# Mutations in a minibinder against a putative pre-16S rRNA nuclease

The target is a bacterial putative pre-16S rRNA nuclease.

Target sequence: MSQKLERILGLDVGTKRIGVAISDPLRVFSREVGLVLRTSDESAYFEIKKICDEYGVLEIVVGVPYNDDGSVGSQAQNCIDFAKPLESFYKVSYYDERFSSQSAEELLRKEGKKYTKNKGLVDIKSACLILQDYLSSHTD

Starting binder: HLPGLSEEESEELAKVMQAEMGKKVMEAFRRFLEEGESAETMIREVKRLLRKYAMYMTSDEQYNAATAAAATIAALIALKQ

Here is the predicted structure of the unmutated complex.
């Protein structure tokens, strides 16, 4: 079989927390996995590796919040810098968040969830949206 | 719910569309098993069907069911390989 049946991981990298989503093996849908606390980057890489080993993941999508003009601001640089060491072990793709038409807060509000008391919910939902948008634009 | 439809109308349309998706997925699987179509062709068709019908899903339960179905289909393909 030449068709890959491997899940893709999606990351929303924040300064304190990383939202994690994962695809199904057919790479059609994304779902929530959880939250990785960024107490150190080394501990975050260890937790991400555990998730990847559990699901057989070899490919990671990282959302990048470029400035409106396409330049790399501090938030985008932080995401790229965090993901750079992962490139040695995974195929890392960077998804340009300027093309997203939905916000995690808006979706959580429509679902009636109280995200202002649980910032991790926003991070996780954002990872789901990043991954879903990537999957929808990349059909292979 | 879907634009231009009530919540009840959207749910009923979603159920009908999921049933049609299921029939087409099973036919794609039948062609793989019985008519010698390649696994690659069947996977491509299943992915196309799932993406096409995703726009009609109106609830977390329907979305989670579709995600589980995709994983189940992948597992069945692996067992037949």
């Amino acid at each position: 079989m030449s068709q890959k049946l491997e899940r893709i991981l999606g990351l929303d990298v924040g300064t304190k927390r990383i939202g994690v989503a994962i695809s199904d093996p057919l790479r059609v849908f994304s779902r929530e996995v959880g939250l990785v606390l960024r107490t150190s980057d080394e501990s975050a890489y260890f937790e991400i590796k555990k998730i990847c080993d559990e699901y057989g993941v070899l490919e990671i999508v990282v959302g990048v919040p470029y400035n409106d003009d396409g330049s790399v601001g501090s938030q985008a640089q932080n995401c790229i810098d965090f993901a750079k060491p992962l490139e040695s072990f995974y195929k890392v793709s960077y998804y340009d968040e300027r093309f997203s038409s939905q916000s995690a807060e808006e979706l959580l509000r429509k679902e009636g969830k109280k995200y202002t008391k649980n910032k991790g919910l926003v991070d996780i939902k954002s990872a789901c949206l990043i991954l879903q948008d990537y999957l929808s634009s990349h059909t292979d | 719910h879907l634009p231009g439809l009530s919540e009840e109308e959207s749910e009923e349309l979603a159920k009908v569309m999921q049933a049609e998706m299921g029939k087409k997925v099973m036919e794609a699987f039948r062609r793989f098993l019985e008519e010698g179509e390649s696994a690659e062709t069947m996977i491509r068709e299943v992915k196309r069907l799932l993406r096409k019908y995703a726009m009609y899903m109106t609830s977390d339960e329907q979305y989670n069911a579709a995600t589980a179905a995709a994983a189940t289909i992948a597992a069945l393909i692996a067992l037949k390989q």

All structures and binding changes here are computed predictions, not measurements.

## I43V

Binder I43, in helix 2, grazes the target's L5 and L26. Shortening it to valine leaves predicted affinity about level, so the starting design remains the template, the best design so far. V43 rests against target Q3 and L26, suggesting that a slightly smaller branched hydrophobe also fits.

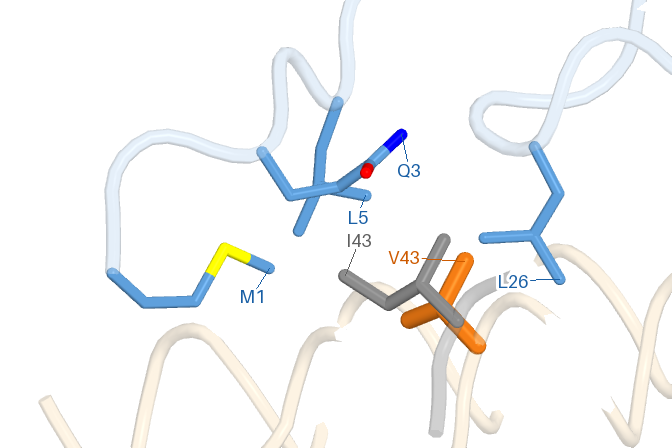
I43V near target Q3, L5 and L26, with the old side chain gray, the new one orange and target residues blue. Here and below, any dashes link polar atoms that lie close in one sampled model; the text counts only contacts that most of the models share.

## E40K, R51L and A70Y

In helix 2, E40 brushes target M1 and Q3, while R51 hydrogen-bonds to the target's R27 backbone and contacts its V28 and T139. A70, in helix 3, lies against target D24 and L26. The candidate is expected to be a much weaker binder and is dropped. No reliable pose emerges. Crowding by tyrosine, the lost hydrogen bond or the charge reversal could each contribute.

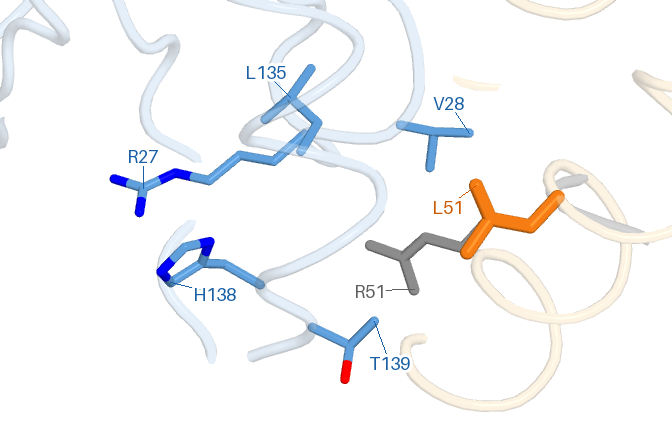
R51L laid onto the template's pose, near target R27, V28 and T139.

## L50R

L50, in helix 2, sits against the target's V28 and F29. With arginine here, predicted affinity is far higher, and this candidate becomes the template.

R50 keeps the F29 contact, and the pose shifts. Binder Q62 now meets target F29, while Y63 gains contact with target S23 and hydrogen-bonds to R7 instead of the S30 backbone. Binder R51 loses its backbone hydrogen bond, and A70 leaves target D24. Arginine can lie along an aromatic ring with its charge exposed, though the benefit may come from the overall reseating.

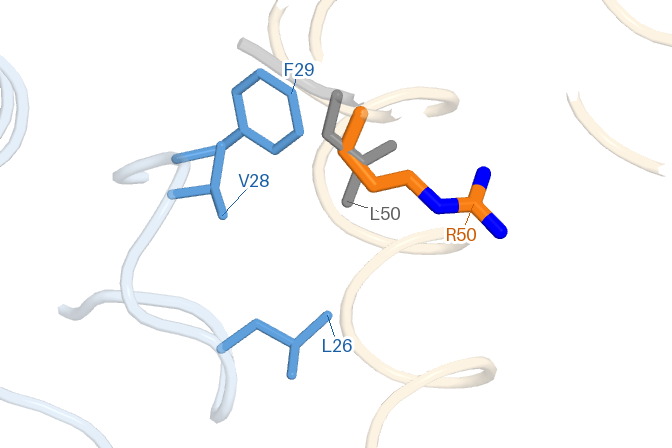
L50R beside target L26, V28 and F29.

## K47Y, R51S and Y63S

K47, in helix 2, hydrogen-bonds to target Q3 and the L26 backbone and lies along L26 and V28. Binder R51 contacts target V28 and T139. Y63, in helix 3, bonds to target R7 and covers S23, D24 and R31. The calculation strongly disfavors the combination, and the template stays. The complex has no dependable pose, plausibly because several anchoring side chains change at once.

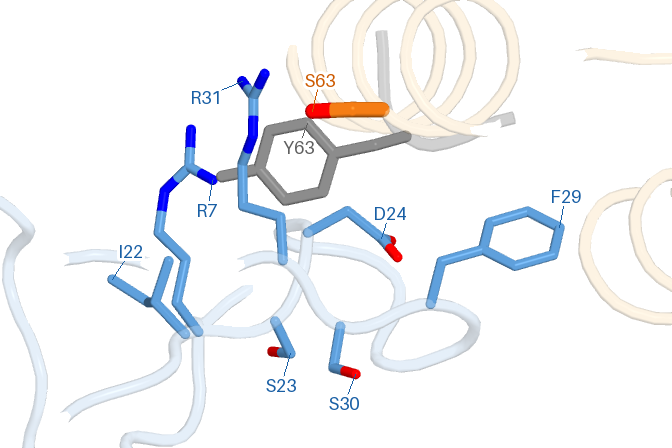
Y63S laid onto the template's pose, near target R7, S23, D24 and R31.

## I43Q

In the current template, I43 nestles against target Q3 and L5. The glutamine candidate ranks far lower and is discarded. The pose moves, leaving Q43 only skimming target L26. A polar amide probably substitutes poorly for a hydrophobe beside L5.

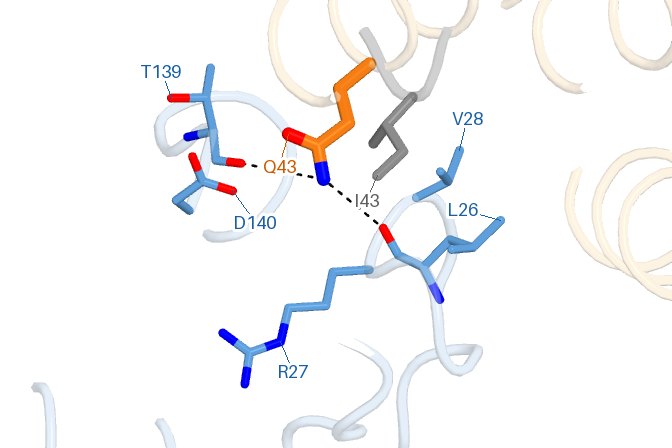
I43Q near target L26 and V28, with the old binder laid onto the new pose.

## A70D

Binder A70 now faces the target's loop residues P25 and L26. Predicted affinity falls sharply with aspartate, so alanine stays. No credible pose is found. The mutation likely forces a charge against a nonpolar surface, where it would lose water without gaining a partner.

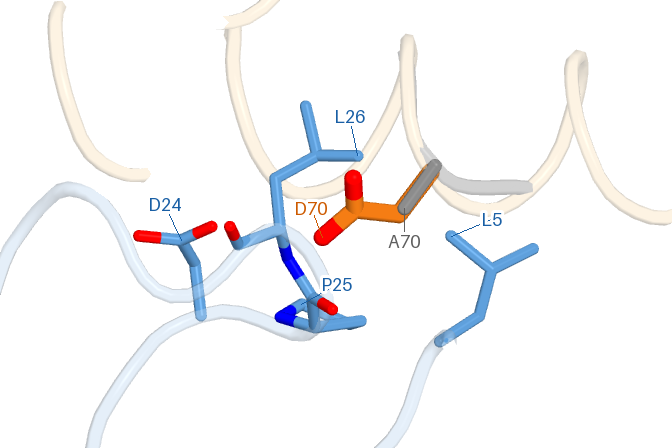
A70D laid onto the template's pose, near target D24, P25 and L26.

## E40D, Y63F and N64R

E40 lightly touches target M1 and S2. Y63 hydrogen-bonds to target R7 and lies over S23, D24 and R31, while its helix 3 neighbor N64 has no lasting target contact. This candidate is expected to be a stronger binder, and all three mutations enter the template.

D40 settles against the target's N-terminal M1, S2 and Q3, hydrogen-bonding to the S2 side chain and the backbone of S2 and Q3. F63 gives up the R7 bond but extends its contacts to target I22, F29 and S30. R64 stays unengaged. Elsewhere, binder R44 engages target S2 and Q3, I77 meets target M1, and K47 loses its bond to the target's L26 backbone. Both a better-held N-terminus and broader ring packing could help, but their effects are not separated.

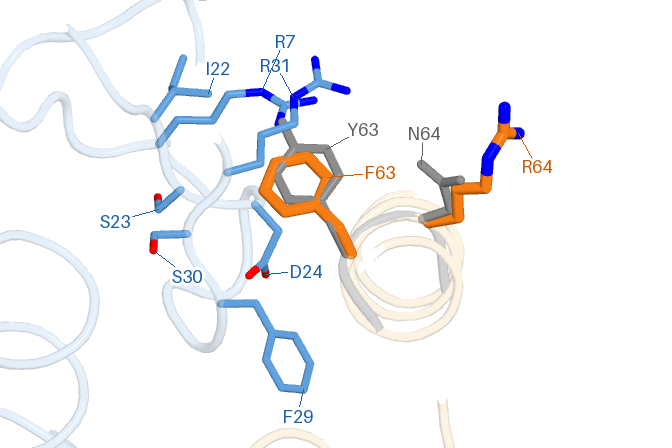
Y63F and N64R near target I22, S23, D24, F29, S30 and R31.

## A69M

A69, in helix 3, is only just within reach of target L26. The calculation is indifferent to methionine, and the template is unchanged. M69 packs against L26, and binder D60 gains a salt bridge to target R31. These added contacts bring no evident predicted benefit.

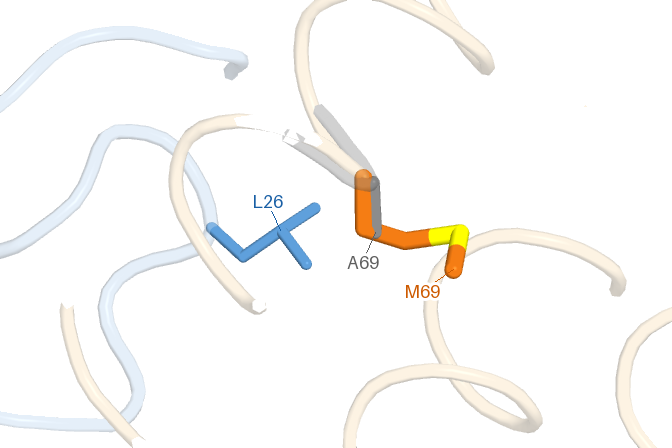
A69M beside target L26.

## Q62R

Q62, in helix 3, leans on target F29. The arginine candidate ranks higher and takes over as the template. R62 keeps that contact, and binder A39 now reaches target M1. A cation–π interaction with F29 is a possible reason, though the contacts alone do not establish it.

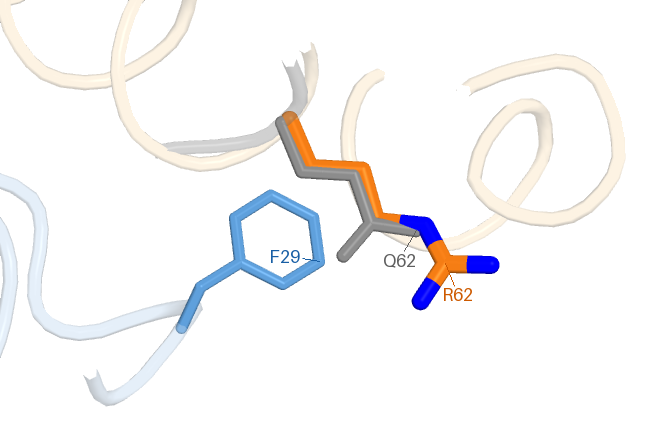
Q62R beside target F29.

## I77L

I77, late in helix 3, contacts target M1. Leucine makes little difference to predicted affinity and is not adopted. L77 still meets M1, although binder I43 loses target L5. Either aliphatic shape seems adequate against a flexible methionine.

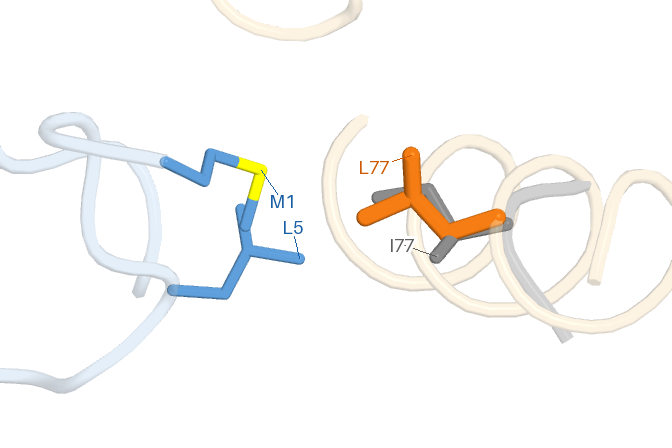
I77L near target M1 and L5.

## A66R

A66, in helix 3, is tucked against target D24 and F29. Arginine is heavily disfavored by the calculation, and the template stands. The candidate has no trustworthy pose. Although D24 offers an opposite charge, there is probably too little room for so long a side chain.

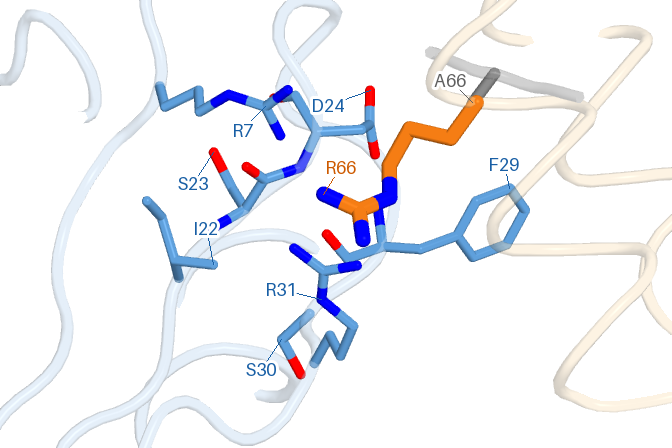
A66R laid onto the template's pose, near target D24 and F29.

## I43R

Binder I43 packs against target Q3 and L5. With arginine, the candidate is expected to be a far weaker binder and is set aside. R43 hydrogen-bonds to Q3 but loses the L5 packing. Binder K47 gains a bond to the target's T139 backbone, while A39 leaves target M1 and D40 loses its bonds to target S2. A long, charged side chain apparently unsettles the N-terminal contacts.

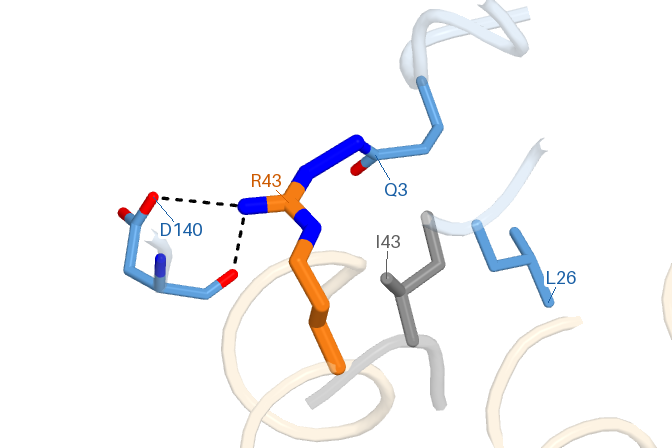
I43R near target Q3, L26 and D140, with the old binder laid onto the new pose.

## A70E

The methyl group of A70 meets target P25 and L26. Glutamate gives a much lower predicted affinity, so the template keeps alanine. E70 retains both contacts and reaches target L5, but all these neighbors are nonpolar. As with aspartate, burying a carboxylate is the likely cost.

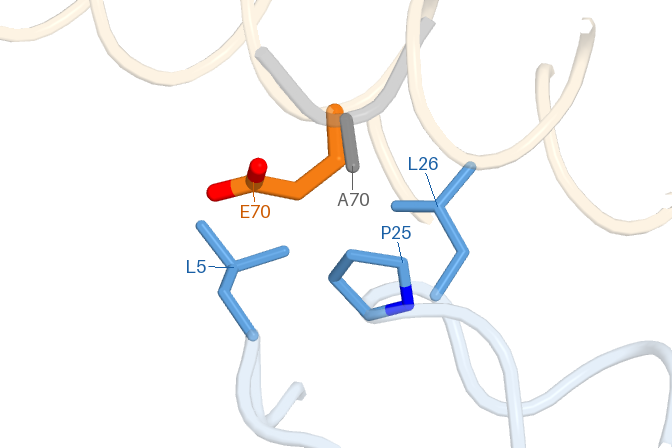
A70E among target L5, P25 and L26.

## A54Q, R62Q and A70S

A54, in helix 2, and R62 both touch target F29, while A70 sits on target P25 and L26. The combination ranks much lower and is not carried forward. Each new residue keeps its predecessor's partners, but binder A39 loses target M1 and F63 loses target I22. Undoing the favorable Q62R probably contributes, and added polarity at 54 or 70 may too.

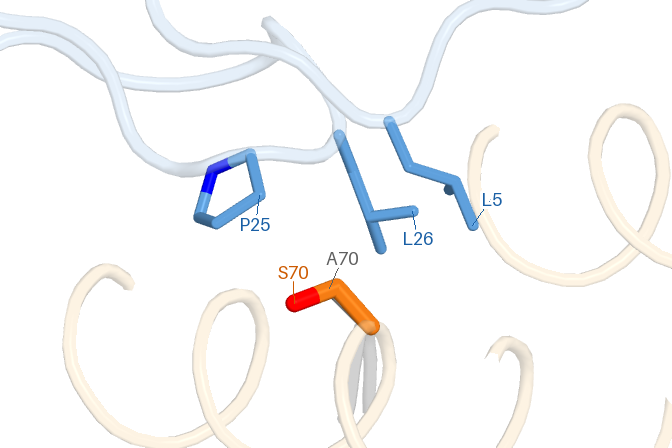
A70S near target L5, P25 and L26.

## F63I

Binder F63 spreads across target I22, S23, D24, F29, S30 and R31, largely a strand surface. Isoleucine lowers predicted affinity steeply, and phenylalanine is retained. I63 reaches only F29 and R31, and binder A39 slips off target M1. Hydrophobicity alone seems insufficient without the breadth of a ring.

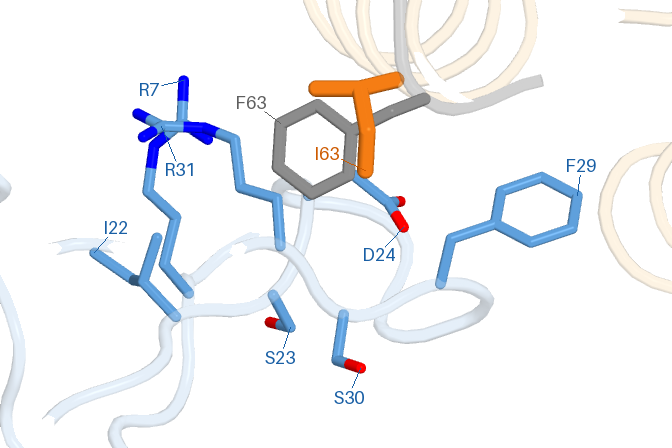
F63I near target I22, S23, D24, F29, S30 and R31.

## I43F

The template's I43 rests on target Q3 and L5. Phenylalanine is disfavored by the calculation, though less severely than glutamine or arginine, and is left out. F43 keeps both contacts and adds target K4 and L26. The ring is suitably nonpolar but may be too bulky.

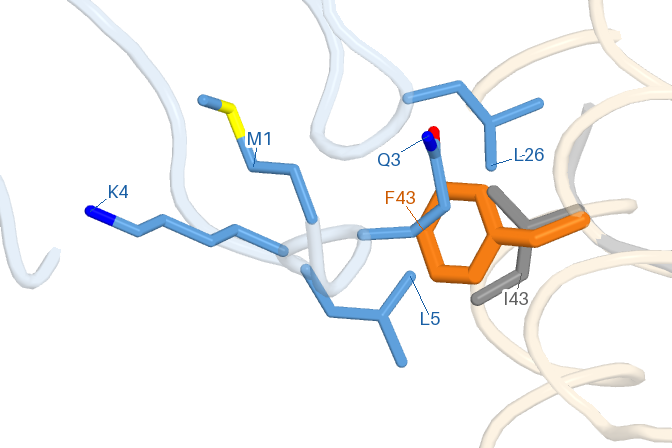
I43F near target Q3, K4, L5 and L26.

## T67Q

T67, in helix 3, touches target P25. The glutamine candidate ranks about even with the template, which stays. Q67 keeps P25 and adds a hydrogen bond to target R7, perhaps worth little more than the bonds to water it replaces.

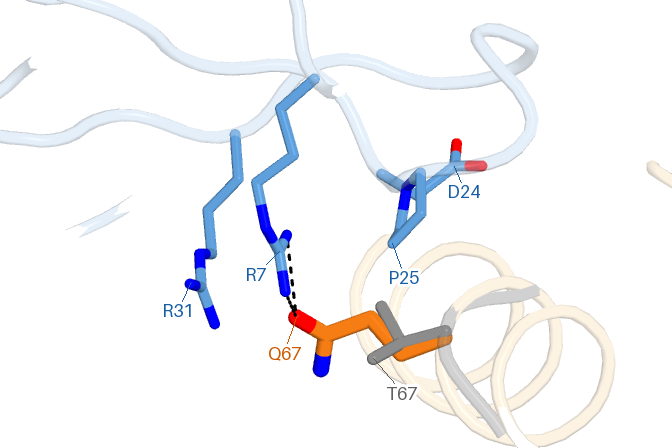
T67Q near target R7 and P25.

## The final design

The best design carries E40D, L50R, Q62R, Y63F and N64R. It has a confidently modelled interface and a far higher predicted affinity than the starting binder.

Final sequence: HLPGLSEEESEELAKVMQAEMGKKVMEAFRRFLEEGESADTMIREVKRLRRKYAMYMTSDERFRAATAAAATIAALIALKQ

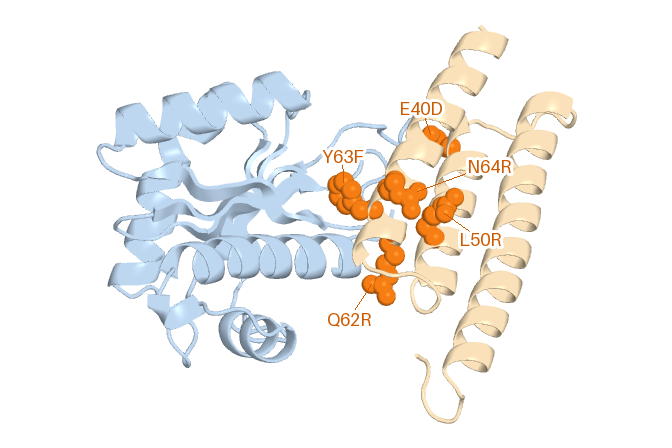
The final complex, with the target pale blue, the binder pale orange and side chains that differ from the start as orange spheres.

## What the predictions favor

The interface centers on the target's D24–F29 loop, its flanking strands and its N-terminus. Around target F29, the predictions favor arginine at binder positions 50 and 62. Position 63 suits an aromatic ring across the strands, with isoleucine a poor substitute. Alanine is the best tested choice at 66 and 70, close against the loop.

At the target's N-terminus, position 43 suits a modest branched hydrophobe, and binder D40 and R44 supply hydrogen bonds. D40 was introduced only together with F63 and R64, so its own value is uncertain. Binder K47 and R51 contact the target's C-terminal end and are sensible to keep, though neither was mutated alone. Positions 67, 69 and 77 tolerate the mutations tried.

The predictions argue against arginine at 66, acidic side chains at 70, and polar, charged or bulky residues at 43. Extra contacts alone are a poor guide, since several candidates gain them without ranking higher.